The target is a phage gp6-like head-tail connector protein from an Armatimonadota bacterium: MLTVSRADVKRKLRLTSTLYDAETDALIAEMVPALRYAIEPSYLNTTDPDLLATLNLGALEIVAGEMAAAFYRDLGMWAGFRIGWLQVLPPAPRDPADPTGLKAQGYARLKPFLKRDAQLLFIYRPREEEPQP

The starting design is a 91-residue minibinder: SRLAEIRALKPKVAVNLKKARALHAGAGPSHSRRYRKRAKFSAFLNEVLQSRVDELERQTERDPGAVSAGEVREAQQALAPLQAEVRRLSQ

Co-folded model of the target and the binder:
């Protein structure tokens, strides 16, 4: 079954802090069901471990990318603050809605397996609408 | 030396992190949602800085050439805005 773990999201983003564990869990709980619904059932219900791993990686990339976008929005007042993995505003950021590129990468990974209507919904562009709690 | 600069920075970061953590822990229902969010993010950024400074120390102890002067300067410069935010949250 399609799954994303908090530990994997934190590892992807190099987070050691527990301060946002609840927010990470909430985002997973909101986004993973939406991704399961968007994936064509014949692929979602796969018994092929390689396909399942591919689906899980795409979902992980999308969730981690959304977490990073949220941090980027909060870092706006901290322009020029550069510490470790945090990519604080370059002078001309490529895409503030996907500062790590992980959302685009995850959507591209999942795109062949999505329902046709969901493929139209997930055409990449700057995120304007966030999943609600 | 870079190691000496890193080691001088560590206690300053530790002090500010302790203050930031205290402000976050003390942020309750009587505070606005905006204030609670700011206090939490302040504590988070101070934890990130502490982790970065610890990593710079470890790398420099292992190999004095592993860490650039720019990396040390970046960490040093990050502390002042975090201290300013802690001061604002304390008001």
């Amino acid at each position: 079954m399609l799954t994303v773990s908090r530990a994997d999201v934190k590892r992807k983003l190099r987070l050691t802090s527990t301060l946002y564990d609840a927010e990470t869990d909430a985002l997973i709980a909101e986004m993973v069901p939406a991704l399961r619904y968007a994936i064509e059932p014949s692929y979602l219900n796969t018994t092929d471990p390689d396909l399942l791993a591919t689906l899980n990686l795409g979902a992980l990339e999308i969730v981690a990318g959304e977490m990073a976008a949220a941090f980027y929005r909060d870092l706006g007042m901290w322009a020029g603050f550069r510490i470790g993995w945090l990519q604080v505003l370059p002078p001309a950021p490529r895409d503030p809605a996907d500062p790590t590129g992980l959302k685009a990468q995850g959507y591209a990974r999942l795109k062949p397996f999505l329902k046709r209507d969901a493929q139209l919904l997930f055409i990449y562009r700057p995120r304007e609408e966030e999943p609600q709690p | 030396s870079r190691l000496a600069e890193i080691r001088a920075l560590k206690p300053k970061v530790a002090v500010n992190l302790k203050k930031a953590r205290a402000l976050h822990a003390g942020a309750g229902p009587s505070h606005s949602r905006r204030y609670r969010k700011r206090a939490k993010f302040s504590a988070f950024l101070n934890e990130v800085l502490q982790s970065r400074v610890d990593e710079l120390e470890r790398q420099t102890e292992r190999d004095p050439g592993a860490v650039s002067a720019g990396e040390v300067r970046e960490a040093q410069q990050a502390l002042a805005p975090l201290q300013a935010e802690v001061r604002r949250l304390s008001q």

The site spans target helices, which supply Glu23, Phe71, Asp74 and Leu75, and loops around Leu15 to Tyr20 and Trp78 to Ile83. The binder meets it mainly with its second helix, where Lys37 and Lys40 form salt bridges, Glu47 makes a hydrogen bond, and Phe41, Phe44, Leu45, Val48 and Leu49 present nonpolar side chains. Its third helix lies against the target's Trp78 and Phe81. All structures and binding effects here are computed, and none comes from an experiment.

The starting design is the current lead until a candidate improves on it. The first candidate, Phe41Lys+Glu47Lys, is strongly disfavored by the calculation. In the lead, binder Phe41 rests against the target's Asp74, Leu75 and Trp78, while Glu47 hydrogen-bonds to target Ser17. The candidate cannot be placed reliably. Putting charge on a largely nonpolar patch and losing a hydrogen-bond acceptor could both be costly.

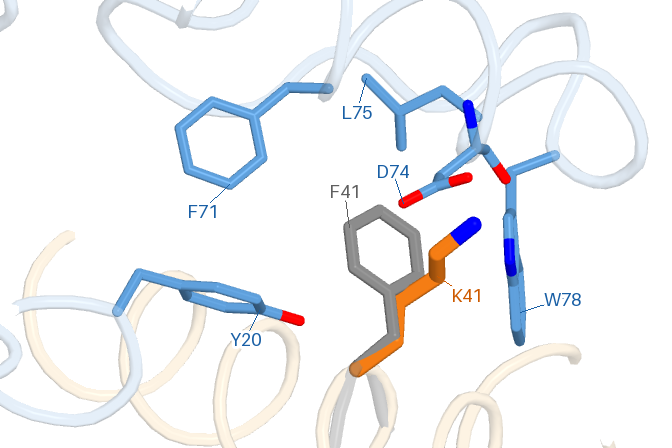
Phe41Lys laid onto the earlier pose near target Tyr20, Phe71, Asp74, Leu75 and Trp78, with the old side chain gray, the new one orange and target residues blue. Only one of the repeated predictions is pictured each time, with dashes for its possible hydrogen bonds; the text counts only contacts that most of the models share.

Pro81Phe, in the third helix, is expected to hurt. The proline only grazes target Trp78, whereas the phenylalanine lies against both Trp78 and the target's own Phe81. Added aromatic contact looks attractive, so the contacts do not explain this result.

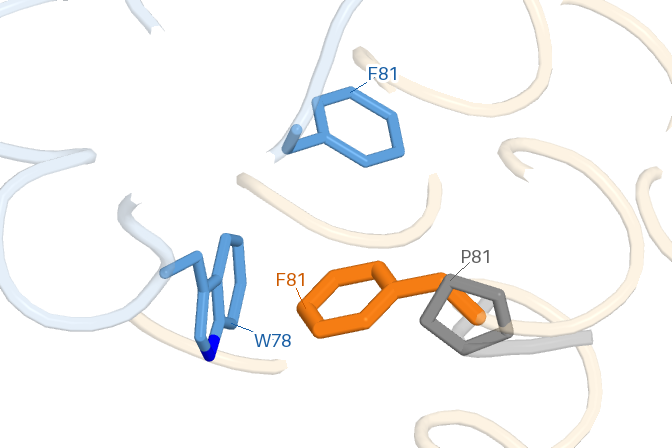
Pro81Phe beside target Trp78 and Phe81, with the old binder laid onto the new pose.

With Lys37Leu+Leu45Phe, predicted affinity is much lower. Binder Lys37 had paired with target Asp74, and Leu45 had nestled against target Trp78 and Phe81; now no dependable binding mode emerges. Leucine cannot form the salt bridge, and phenylalanine may crowd the target's rings, but the two effects cannot be separated.

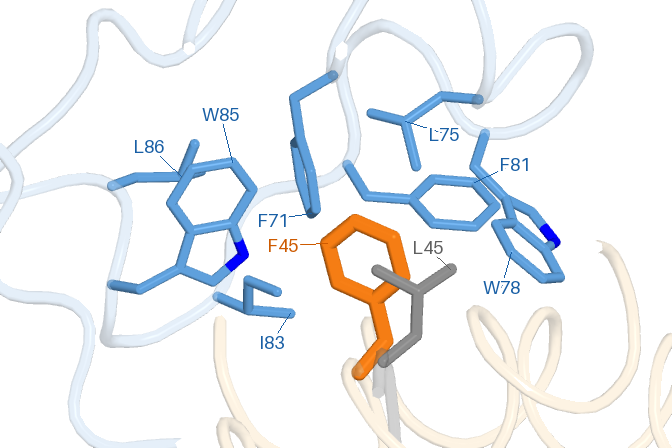
Leu45Phe among target residues including Leu75, Trp78, Phe81 and Ile83.

Val48Trp+Glu74Tyr gives a poorer predicted binder. Binder position 48 trades target Ile83 for Trp85. The new tyrosine, replacing a glutamate that hardly reached the target, touches Ile83 and hydrogen-bonds to the backbone of Gly84. Meanwhile binder Glu47, Leu49 and Ala78 lose packing contacts, suggesting that the large rings fit at their neighbors' expense.

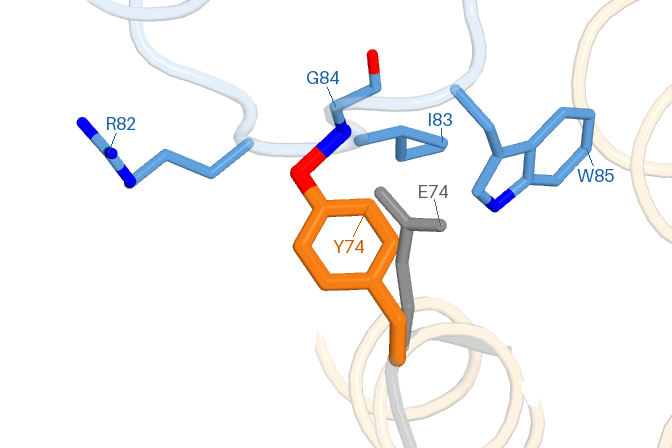
Glu74Tyr near target Arg82, Ile83, Gly84 and Trp85, with the old binder laid onto the new pose.

Lys37His leaves predicted affinity about the same, and the lead stays. The salt bridge to target Asp74 gives way to a hydrogen bond, with the histidine ring also resting against that aspartate. A polar bond plus some packing can apparently stand in for the charge pair.

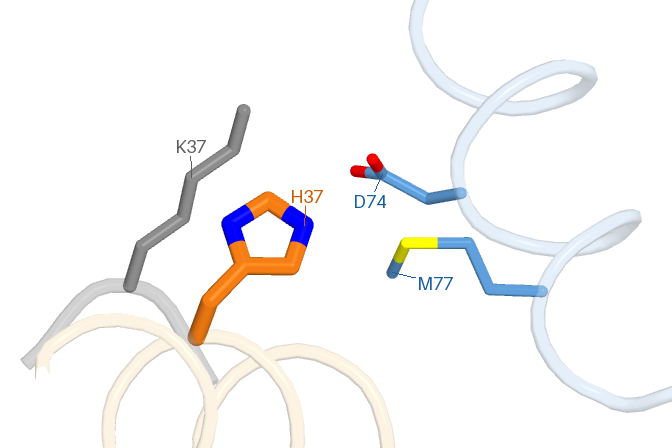
Lys37His with target Asp74 and Met77.

Lys37Asn is computed to be unfavorable. Asparagine also hydrogen-bonds to target Asp74, and binder Arg33 picks up a salt bridge to it, while binder Glu47 loses contact with target Leu19. The small amide has neither lysine's charge nor histidine's packing, which may be why its hydrogen bond falls short.

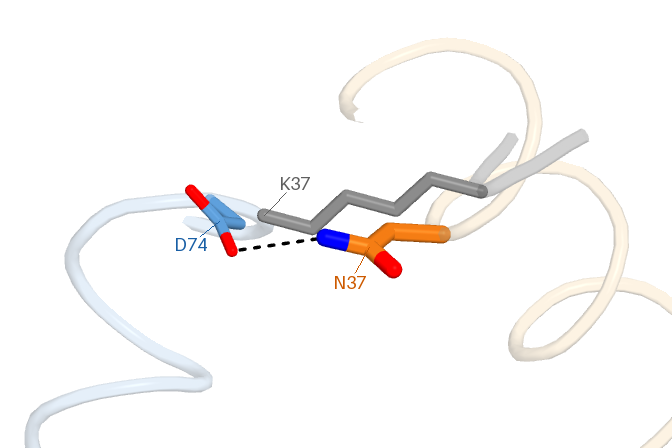
Lys37Asn with target Asp74.

Arg52His+Leu82Phe is favored by the calculation and becomes the current lead. Binder position 52 only skims the target with either side chain. At position 82, leucine touched target Trp78 and Phe81, whereas phenylalanine touches Trp78 and Trp85. Binder Val48 and Leu49 let go of target Ile83, and Leu45 of Phe81. An aromatic ring meeting both tryptophans is a plausible source of the gain, although neither change is tested alone.

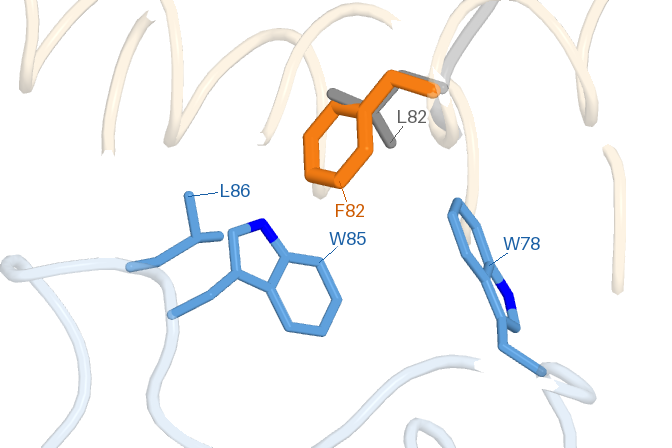
Leu82Phe with target Trp78, Trp85 and Leu86, the old binder laid onto the new pose.

Predicted affinity is lower with Gln77Glu. This position in the binder's third helix makes no lasting contact with the target before or after. The change adds a negative charge, but the contacts offer no explanation.

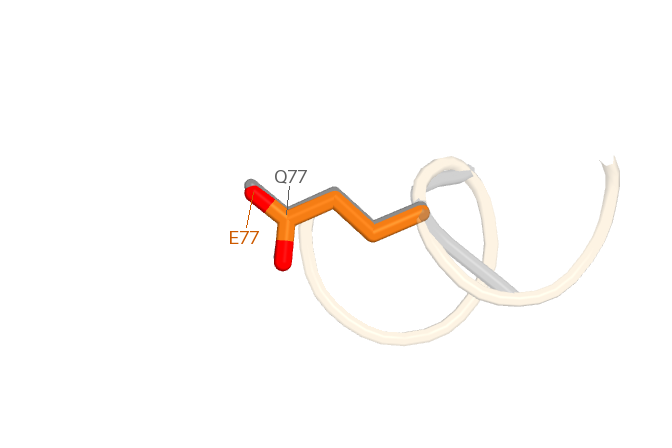
Gln77Glu, with the old binder laid onto the new pose and no target residue close enough to draw.

Ser42Tyr+Phe82Val is expected to hurt greatly. In the lead, binder Ser42 and Phe82 both touch target Trp78, and Phe82 also reaches Trp85. The candidate has no trustworthy placement. Tyrosine may be too large for the serine's space, and valine too short to replace the ring.

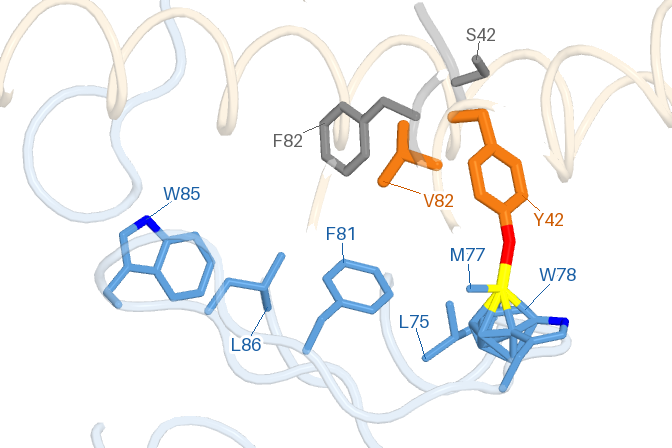
Ser42Tyr and Phe82Val among target residues including Met77, Trp78, Phe81 and Trp85.

Lys40Met+Ser42Thr is a far poorer predicted binder. The binder's Lys40 had hydrogen-bonded to the backbone of target Leu19, lain along Tyr20 and paired with Glu23, while Ser42 touched Trp78. Again the binding mode is uncertain. Methionine keeps a long chain but lacks the charged amino group, a likely cost, though threonine's extra methyl may also matter.

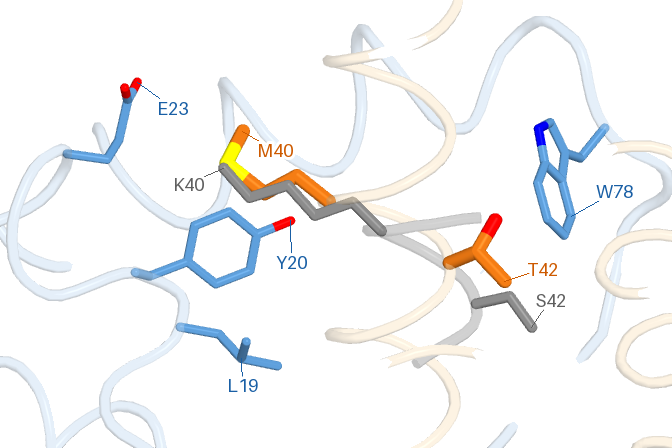
Lys40Met and Ser42Thr with target Leu19, Tyr20, Glu23 and Trp78.

The calculation strongly disfavors Phe44Glu+Phe82Val. Binder Phe44 sat in a pocket formed by target Leu15, Ser17, Tyr20 and Phe71; glutamate touches only Leu19. Valine at 82 keeps target Trp78 but exchanges Trp85 for Phe81. The binder shifts, losing its Lys40 salt bridge and Glu47 hydrogen bond. A carboxylate is probably ill suited to this largely nonpolar pocket, though the valine may share the blame.

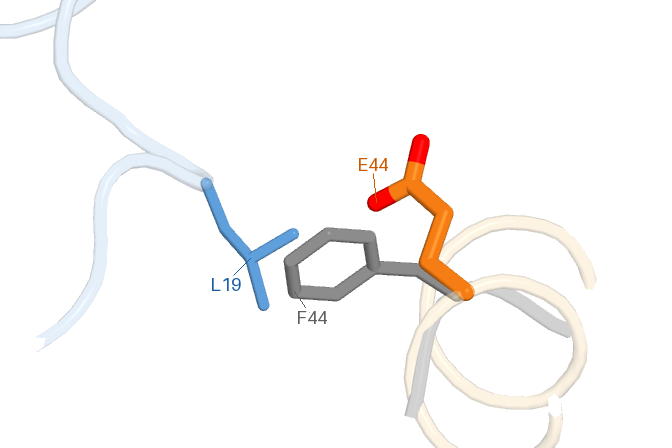
Phe44Glu near target Leu19, with the old binder laid onto the new pose.

Val48Glu is computed to be favorable and becomes the current lead. In the previous lead, valine only brushed target Leu15 and Leu86. Glutamate lies against both and against Ser17, and hydrogen-bonds to the backbone of Thr16 and Ser17 and to the Thr16 side chain. Binder Ser51 also gains a hydrogen bond to Thr16. Exposed backbone NH groups in a loop are good partners for a carboxylate, which likely explains why charge suits this spot.

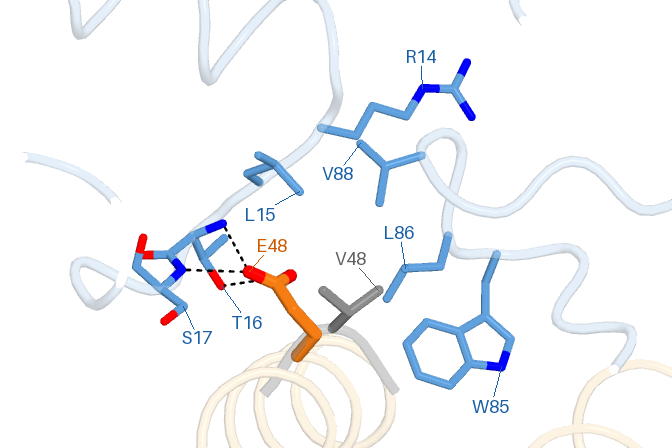
Val48Glu beside the target's Arg14 to Ser17, Trp85, Leu86 and Val88.

Predicted affinity is far lower for Lys40Glu+Ala75Lys. Glutamate at 40 still touches target Tyr20, but loses the bond to the Leu19 backbone and puts a negative charge near Glu23. Lysine at 75 reaches target Trp85, where alanine made no regular contact, while binder Glu74 loses a hydrogen bond to target Gly84. Repulsion from Glu23 probably accounts for part of the drop.

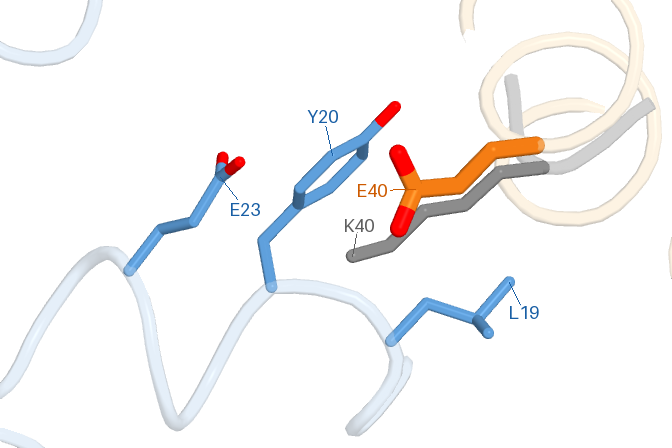
Lys40Glu with target Leu19, Tyr20 and Glu23.

Phe44Glu+Ser51Thr is computed to be highly unfavorable. Glutamate at 44 again abandons the pocket and scarcely reaches target Leu19, while threonine at 51 loses the serine's hold on target Thr16. The binder shifts and its Lys40 parts from target Glu23. Both candidates carrying Phe44Glu move in the model, suggesting that the phenylalanine helps seat the helix.

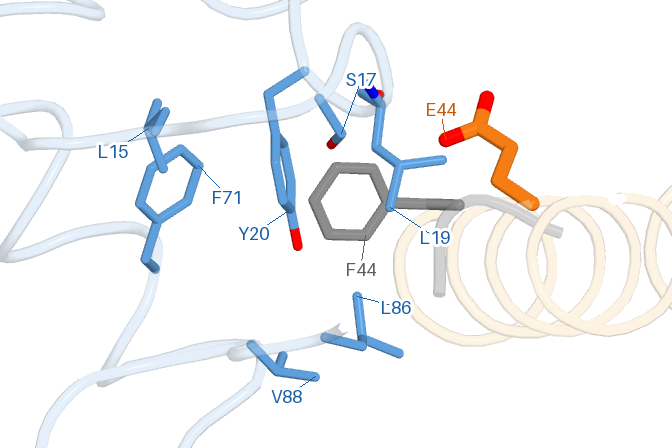
Phe44Glu with target residues including Leu15, Ser17, Leu19, Tyr20 and Phe71.

Lys40Val+Glu48Gln makes a much poorer predicted binder. Valine keeps contact with target Leu19 and Tyr20, but cannot supply lysine's hydrogen bond or salt bridge. Glutamine at 48 loses the bonds to target Thr16 and Ser17 and only grazes Trp85 and Leu86. Although similar to glutamate in size, it is a weaker acceptor, so charge may matter at both positions.

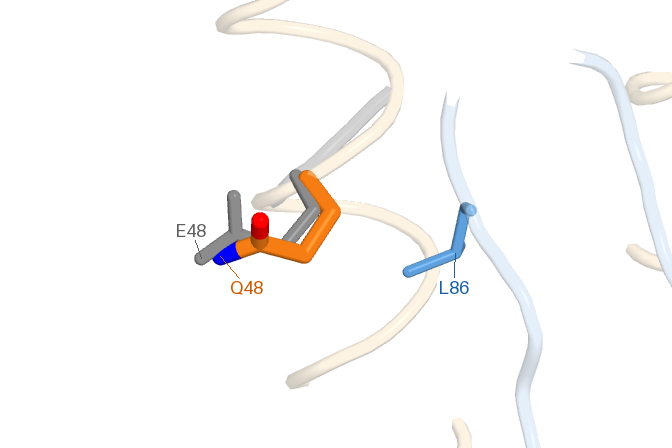
Glu48Gln near target Leu86, with the old binder laid onto the new pose.

Leu45Tyr+Glu48Tyr is also strongly disfavored by the calculation. The lead's Leu45 touches target Trp78, and its Glu48 grips the loop at Thr16 and Ser17. With tyrosines at both positions, no reliable arrangement is found. Losing the carboxylate and crowding the interface are both plausible causes.

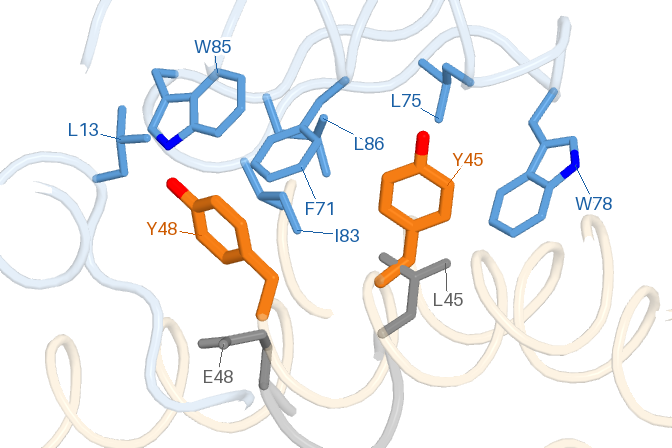
Leu45Tyr and Glu48Tyr among target residues including Phe71, Leu75, Trp78, Trp85 and Leu86.

Ala66Ser+Ala78Ser is expected to help and becomes the current lead. Binder position 66 lies in a loop and stays clear of the target. Alanine at 78 had only skimmed target Phe81 and Trp85, whereas serine rests against Trp85 and hydrogen-bonds to it. Binder Phe82 gains contact with Trp85 too, although binder Glu74 loses its hold on Gly84 and Trp85, and Glu48 its bond to the Thr16 side chain. The hydroxyl at 78 is the likelier contributor, but it is not tested alone.

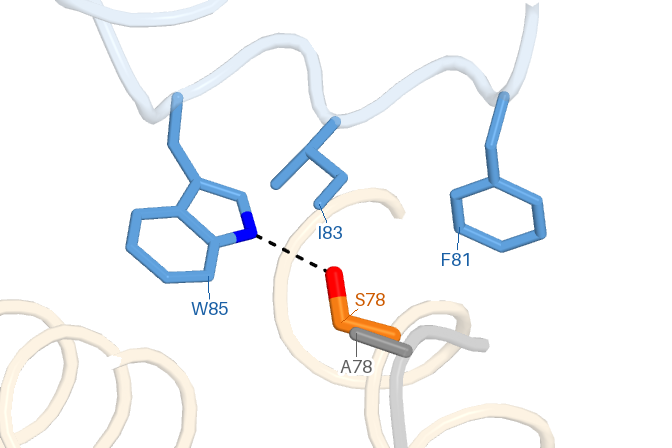
Ala78Ser with target Phe81, Ile83 and Trp85.

Lys40Glu by itself gives a poorer predicted binder. The glutamate hydrogen-bonds to target Tyr20, and binder Glu48 regains its bond to the Thr16 side chain. However, the link to the Leu19 backbone is gone, and like charges replace the salt bridge with Glu23. The new bonds apparently cannot make up for this.

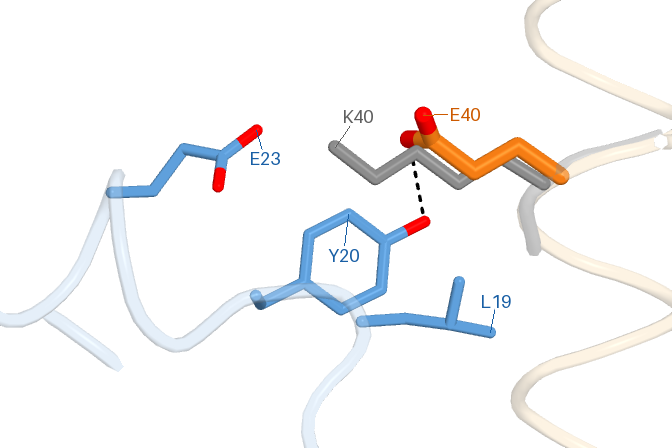
Lys40Glu beside target Leu19, Tyr20 and Glu23.

Lys40Glu+Pro81Leu is computed to be unfavorable. Glutamate again bonds to target Tyr20 while sitting close to Glu23. At binder position 81, proline touched target Trp78 and Phe81, and leucine keeps only Phe81. Since Lys40Glu is already disfavored alone, this says little about the leucine except that it offers no rescue.

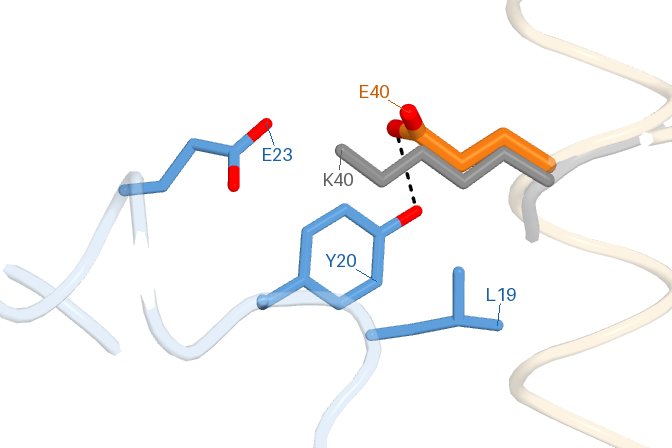
Lys40Glu and the nearby target residues Leu19, Tyr20 and Glu23.

The best design overall carries Val48Glu+Arg52His+Ala66Ser+Ala78Ser+Leu82Phe. It is a far better predicted binder than the start, and its interface is modelled with confidence. Its sequence is: SRLAEIRALKPKVAVNLKKARALHAGAGPSHSRRYRKRAKFSAFLNEELQSHVDELERQTERDPGSVSAGEVREAQQSLAPFQAEVRRLSQ

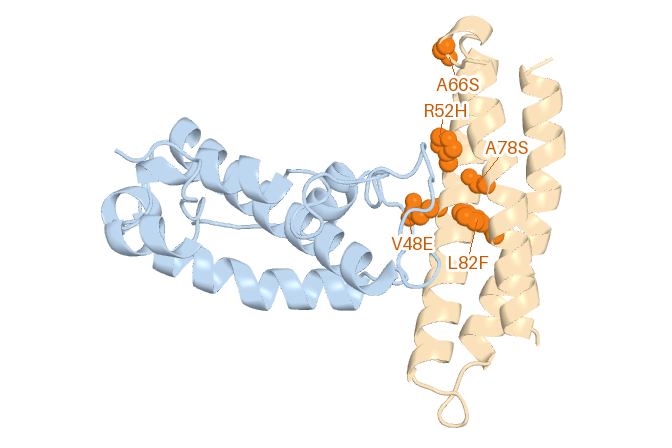
The whole final complex, with the target pale blue, the binder pale orange and side chains that differ from the start as orange spheres.

For this target, the predictions favor a nonpolar center along the binder's second helix, with well-matched polar groups on either side. Binder Phe44 fills the pocket at target Leu15, Tyr20 and Phe71, while Phe41 and Leu45 cover the adjoining surface toward Trp78. At one end, binder position 40 wants lysine for the target's Glu23 and Leu19 backbone, and position 37 takes lysine or histidine for Asp74. At the other, position 48 wants glutamate for the backbone of target Thr16 and Ser17, supported by binder Glu47 and Ser51. On the third helix, the favored combination has phenylalanine at 82 against target Trp78 and Trp85, and a small hydroxyl at 78 bonding to Trp85.

The clearest things to avoid, each disfavored as a single change, are glutamate at binder position 40 or 77, asparagine at 37 and phenylalanine at 81. With less certainty, because these changes come in pairs, the predictions also argue against charge at 41 or 44, larger side chains at 42 or 45, aromatic rings at 48 and valine at 82. Extra contact alone does not ensure higher predicted affinity; the side chain has to suit the patch of target it meets.